Client: The target is a Nitrosopumilus output domain-containing protein from Ignicoccus: MPKYPDFLRQVFNVVIAEHQNEIGSRLASDLRRMVWTAESKFKFNSFEVEDPREGLKKYFETEFAEVLKLLKPYKNVVEDLIEKVEEYYGKELAEILREKYKKIVSKEN

The starting binder is an antibody Fv: VH: EVQLVQSGAEVKKPGSSVKVSCKASGGSFNNYPYSWVRQAPGQGLEWMGGYDAFAGMANYAQKFQGRVTITADESTSTAYMELSSLRSEDTAVYYCARGEYLEVKKGKSSLGTTVYWGQGTLVTVSS VL: DIQMTQSPSSLSASVGDRVTITCRASQSIHKTLNWYQQKPGKAPKLLIYDASRLQSGVPSRFSGSGSGTDFTLTISSLQPEDFATYYCQQSFNTPYTFGQGTKLEIK

Where do they meet?

Consultant: On a largely helical patch. I prefix heavy and light chain residues with H: and L:, leave the target's bare, and number each chain sequentially. The light chain's CDR3 lies along Ile23 to Arg26, while the heavy chain's CDR2 and CDR3 cover Ser29 to Trp36 and reach Glu66 and Leu70. All structures and outcomes here are computed, so real binding may differ.

Client: Does H:Phe54Tyr with L:Phe92Gly strengthen the hold on the target?

Consultant: No, predicted binding gets far weaker. Originally, H:Phe54 in CDR2 rests against Arg32, Arg33 and Trp36, while L:Phe92 in CDR3 covers Ile23 and Gly24 and forms backbone hydrogen bonds with Ser25 and Arg26. The mutant has no reliable placement. One ring gains a hydroxyl and the other disappears, and either could be responsible.

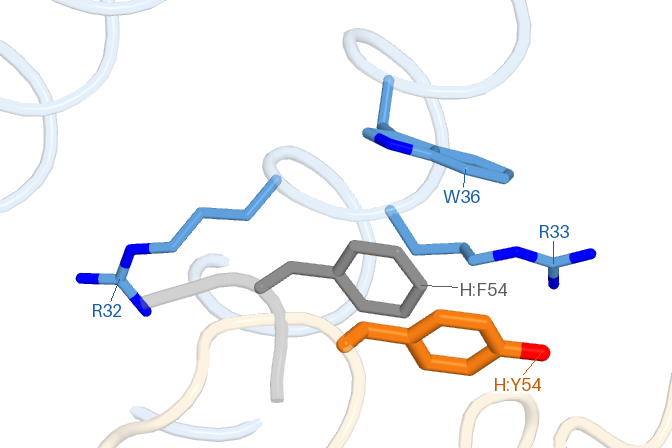
H:Phe54Tyr is overlaid on the earlier pose near Arg32, Arg33 and Trp36, with the old side chain gray, the new one orange and the target blue. Each close-up shows one of several predicted models, with close polar atoms joined by dashes; the description keeps to bonds found in a majority of the models.

Client: What's the effect of H:Phe54Leu with L:Tyr96Arg?

Consultant: Negative, and the predicted loss is large, with no convincing complex. Leucine lacks the flat face that phenylalanine offers Trp36. L:Tyr96 in CDR3 lies against Ser25, so arginine there might bring positive charge too near Arg26.

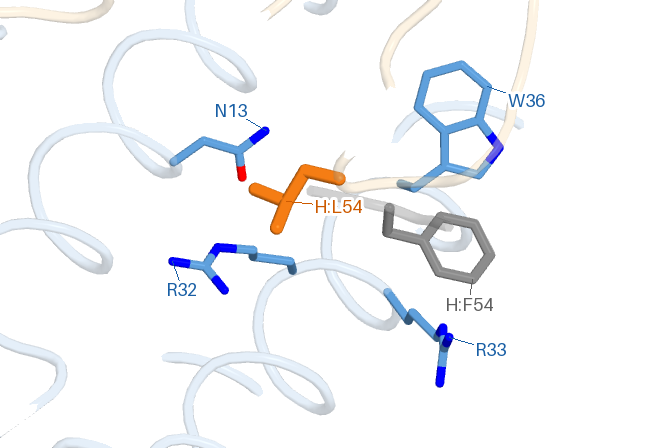
H:Phe54Leu is shown with Asn13, Arg32, Arg33 and Trp36.

Client: Does H:Ala55Gln with L:Tyr96Asp leave affinity intact?

Consultant: No, predicted affinity drops, and the binding position becomes uncertain. Glutamine may crowd the spot where little H:Ala55 meets Arg32, while aspartate removes the ring beside Ser25. I can't separate the two.

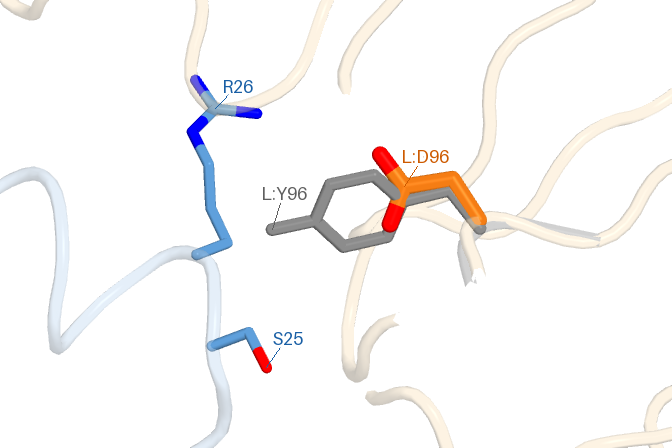
L:Tyr96Asp is overlaid on the earlier pose beside Ser25 and Arg26.

Client: Is H:Leu111Ser with L:Lys31Arg bad news for binding?

Consultant: No, the prediction is good news, and this becomes the working design. Neither position, in heavy CDR3 and light CDR1 respectively, touches the target steadily before or after. H:Asp52 and H:Tyr101 even stop packing against Ser29, so the contacts don't explain the gain.

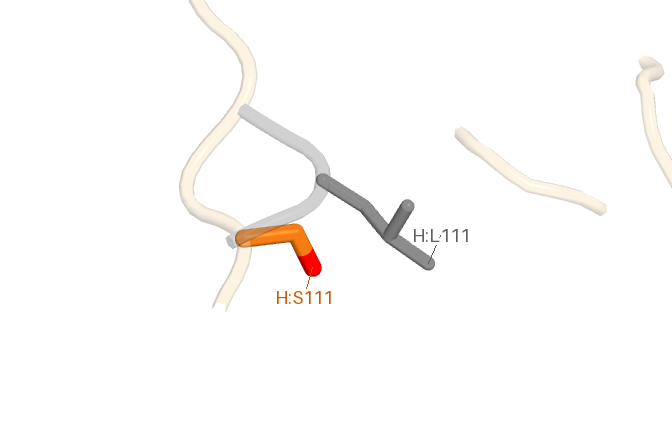
H:Leu111Ser is shown, with no target residue close enough to draw.

Client: Does adding H:Phe54Trp and L:Phe92Leu tighten the hold?

Consultant: No, modelled binding is much weaker. The working design has H:Phe54 against Arg33 and Trp36 and L:Phe92 against Ile23 and Gly24, but the mutant finds no dependable fit. Tryptophan may be too bulky, or leucine the wrong shape.

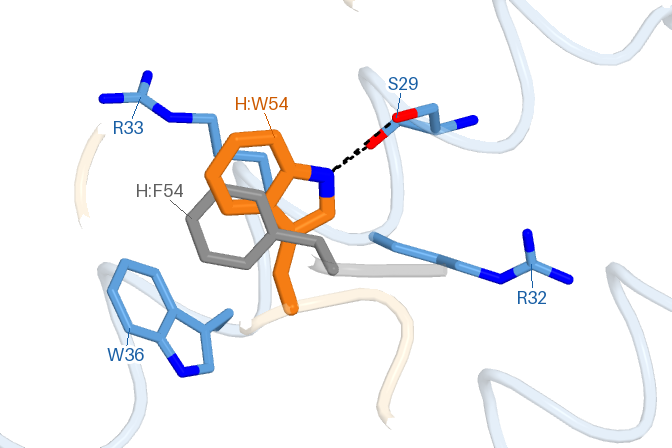
H:Phe54Trp is shown with Ser29, Arg32, Arg33 and Trp36.

Client: What's the effect of L:Arg53Ser?

Consultant: Positive, by the prediction, so it joins the working design. Neither residue at this light CDR2 position makes lasting target contact, but H:Glu103 gains a salt bridge with Arg33. Shedding a positive charge may help when facing such an arginine-rich surface.

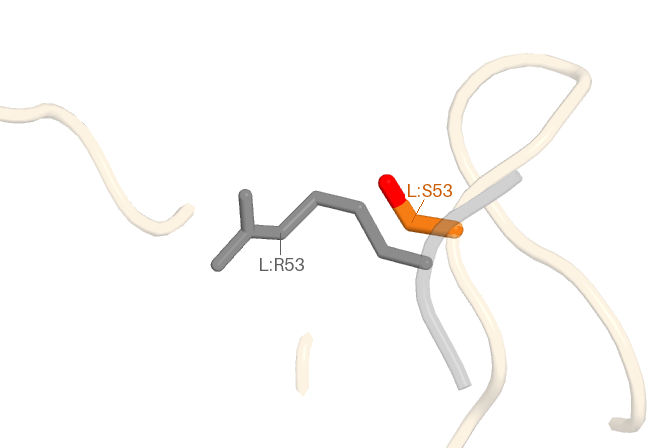
L:Arg53Ser is shown, with no target residue within drawing range.

Client: Does affinity stay the same with L:Ser91Asn?

Consultant: No, predicted affinity actually increases, and the substitution is carried forward. This CDR3 serine hydrogen-bonds to Arg26, whereas asparagine only grazes it. Meanwhile, H:Phe54 gains packing against Ser29 and a backbone hydrogen bond to Arg32. Giving up one local bond may let the heavy chain settle better.

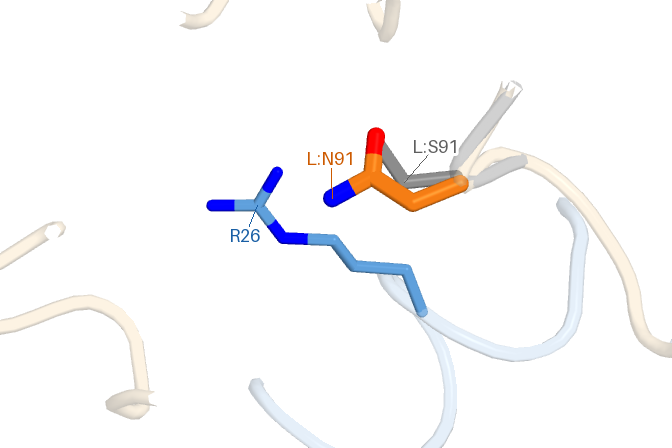
L:Ser91Asn is shown beside Arg26.

Client: Is H:Tyr101Arg bad news?

Consultant: Yes, binding is expected to weaken. The CDR3 tyrosine lies against Arg33, while arginine holds no steady contact, perhaps because like charges repel. The binder shifts, bringing H:Leu102 against Arg33 and Trp36 and H:Ser110 against Arg26. However, H:Leu102 loses its backbone bond to Asp30, and H:Phe54 loses both its new contacts.

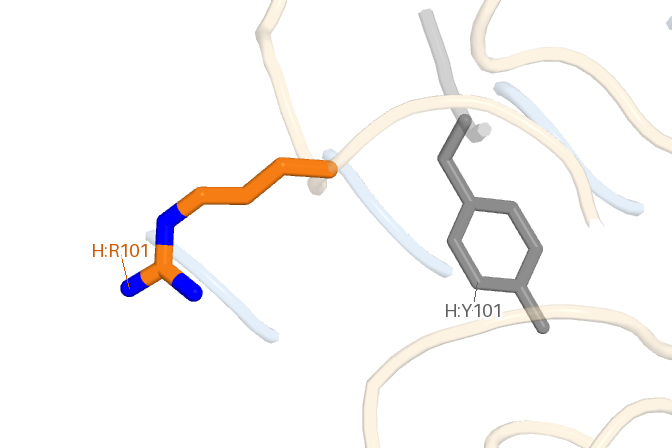
H:Tyr101Arg is shown with the old binder overlaid on the new pose and no target residue near enough to draw.

Client: Does H:Phe54Ile with L:Asn91Tyr strengthen binding?

Consultant: No, it gets far weaker in the prediction. Isoleucine still reaches Arg33 and Trp36 but gives up Ser29 and Arg32, including the backbone bond. Tyrosine packs against Arg26, which asparagine only brushed. The lost heavy chain contacts are a plausible cause, though the larger tyrosine could contribute.

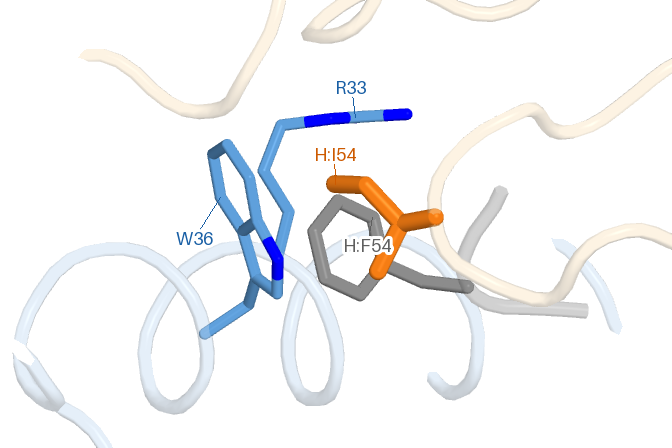
H:Phe54Ile is shown by Arg33 and Trp36, with the old binder overlaid on the new pose.

Client: What's the effect of L:Phe92Trp?

Consultant: Negative, as modelled. Tryptophan keeps the packing against Ile23 and Gly24 and the backbone bonds to Ser25 and Arg26. Across the site, H:Phe54 leaves Ser29 and switches its backbone bond from Arg32 to Asn13, while Arg32 gains a salt bridge with H:Asp52 and packing from H:Ala55. The bigger ring may nudge the heavy chain out of position.

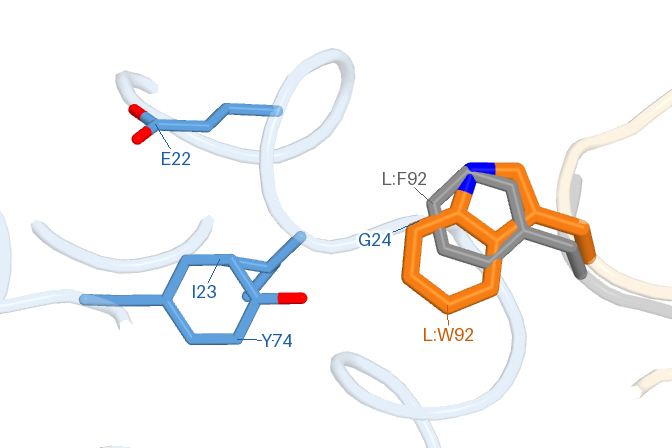
L:Phe92Trp is shown with Glu22, Ile23, Gly24 and Tyr74.

Client: Does H:Leu102Phe leave affinity intact?

Consultant: No, computed affinity drops sharply. This CDR3 leucine nestles against Asp30 and Leu70, with a backbone bond to Asp30. Phenylalanine keeps none of that, suggesting the space cannot take a rigid ring. The binder moves, and although L:Thr32 and L:Asn91 engage Arg26, H:Phe54 lets go of Ser29 and Arg32.

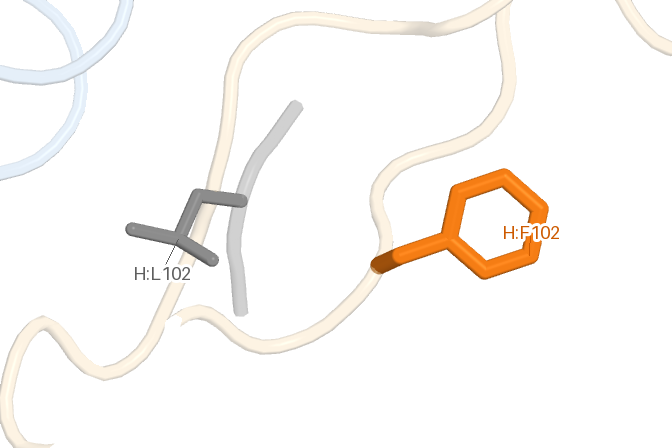
H:Leu102Phe is shown with the old binder overlaid on the new pose and no target residue in drawing range.

Client: Would L:Thr94Leu be bad news?

Consultant: Yes, very bad news for predicted binding. Both residues at this CDR3 position touch Ser25 and bond to it through the backbone, but only threonine adds a side-chain hydrogen bond. H:Phe54 also loses Ser29 and Arg32, though H:Asp52 gains a salt bridge to Arg32. The hydroxyl, the smaller size or both probably matter.

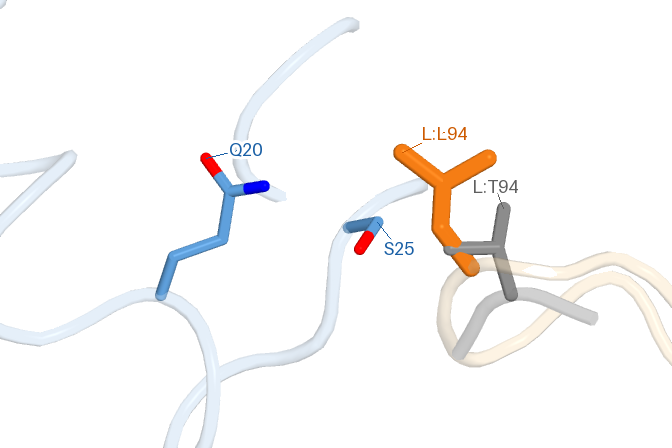
L:Thr94Leu is shown with Gln20 and Ser25.

Client: Does L:Phe92Ser strengthen the hold?

Consultant: No, predicted binding gets far weaker, with no trustworthy placement. Serine could in principle make the same backbone bonds, so the ring over Ile23 and Gly24 probably helps hold them in place. That also fits the earlier glycine and leucine mutants.

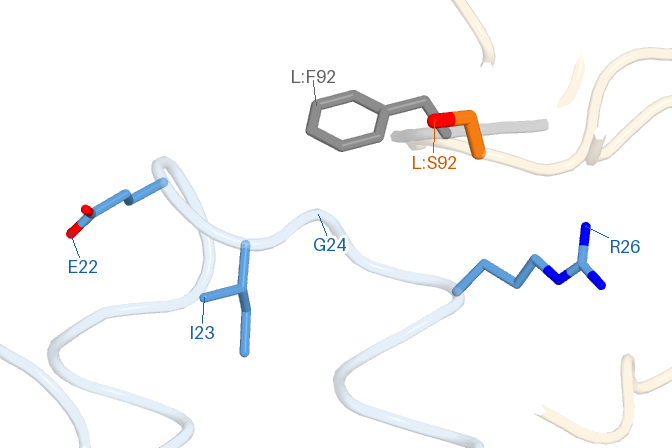
L:Phe92Ser is shown with Glu22, Ile23, Gly24 and Arg26.

Client: What's the effect of L:Tyr96Trp?

Consultant: Strongly negative, according to the prediction. In the working design, tyrosine packs against Ser25 and hydrogen-bonds to the backbone of Arg26. Tryptophan loses that bond and only skims Ser25, while H:Phe54 loses its Ser29 contact and Arg32 bond. Being aromatic seems insufficient without tyrosine's shape and hydroxyl.

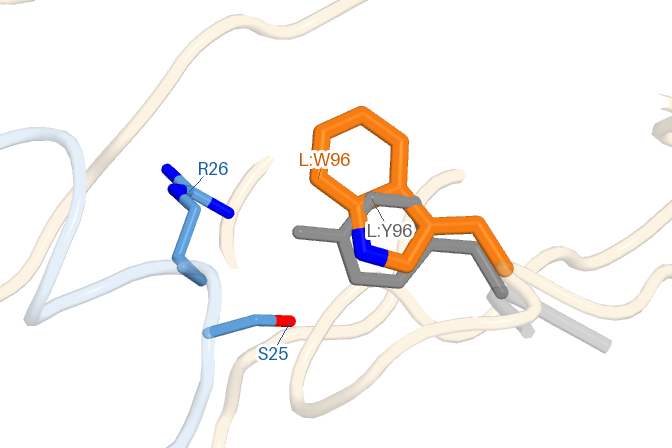
L:Tyr96Trp is shown beside Ser25 and Arg26.

Client: Does affinity survive H:Phe54Ile with L:Asp50Ser?

Consultant: No, predicted affinity falls steeply, and no credible complex emerges. Isoleucine removes the ring spanning Ser29, Arg32, Arg33 and Trp36. L:Asp50 in CDR2 has only marginal contact with Arg26, but its negative charge may still help there.

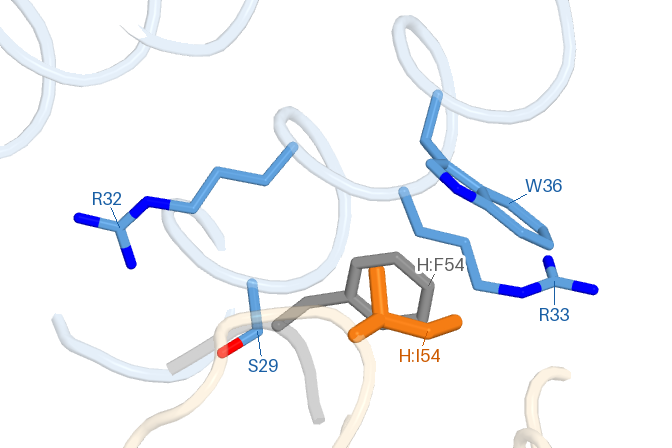
H:Phe54Ile is overlaid on the earlier pose near Ser29, Arg32, Arg33 and Trp36.

Client: Which design comes out best overall?

Consultant: The one carrying H:Leu111Ser, L:Lys31Arg, L:Arg53Ser and L:Ser91Asn: VH: EVQLVQSGAEVKKPGSSVKVSCKASGGSFNNYPYSWVRQAPGQGLEWMGGYDAFAGMANYAQKFQGRVTITADESTSTAYMELSSLRSEDTAVYYCARGEYLEVKKGKSSSGTTVYWGQGTLVTVSS VL: DIQMTQSPSSLSASVGDRVTITCRASQSIHRTLNWYQQKPGKAPKLLIYDASSLQSGVPSRFSGSGSGTDFTLTISSLQPEDFATYYCQQNFNTPYTFGQGTKLEIK

Its predicted binding is far better than the start's, with moderate confidence in the interface.

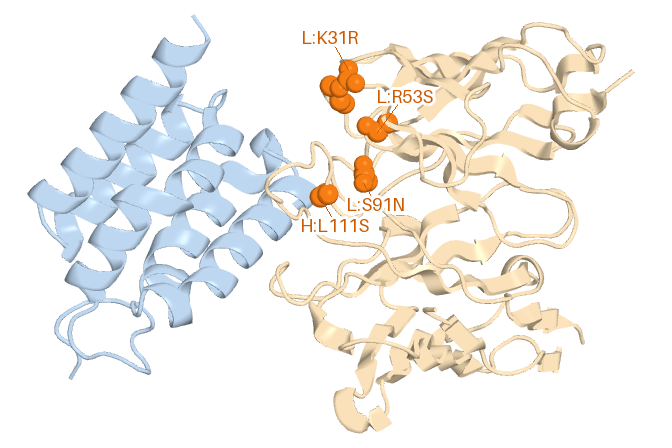
The whole final complex is shown with the target pale blue, the binder pale orange and the changed side chains as orange spheres.

Client: So what does this target want from a binder?

Consultant: The predictions favor keeping two anchors. Along Ile23 to Arg26, they favor a phenylalanine-sized ring at L:92 and hydrogen-bonding side chains at L:Asn93, L:Thr94 and L:Tyr96, gathered around Ser25. Along Ser29 to Trp36, they favor H:Asp52 bonding to Ser29, an uncharged ring at H:Tyr101 against Arg33, and an aliphatic H:Leu102 reaching Asp30 and Leu70. H:Phe54 looks central too, since every mutant replacing it fares far worse, although each carries a second substitution.

They disfavor larger side chains at L:92, L:94, L:96 and H:102, a small one at L:92, and positive charge facing Arg33. The predicted gains come from positions with little or no direct contact, such as serine at L:53 and asparagine at L:91, which leave both anchors in place.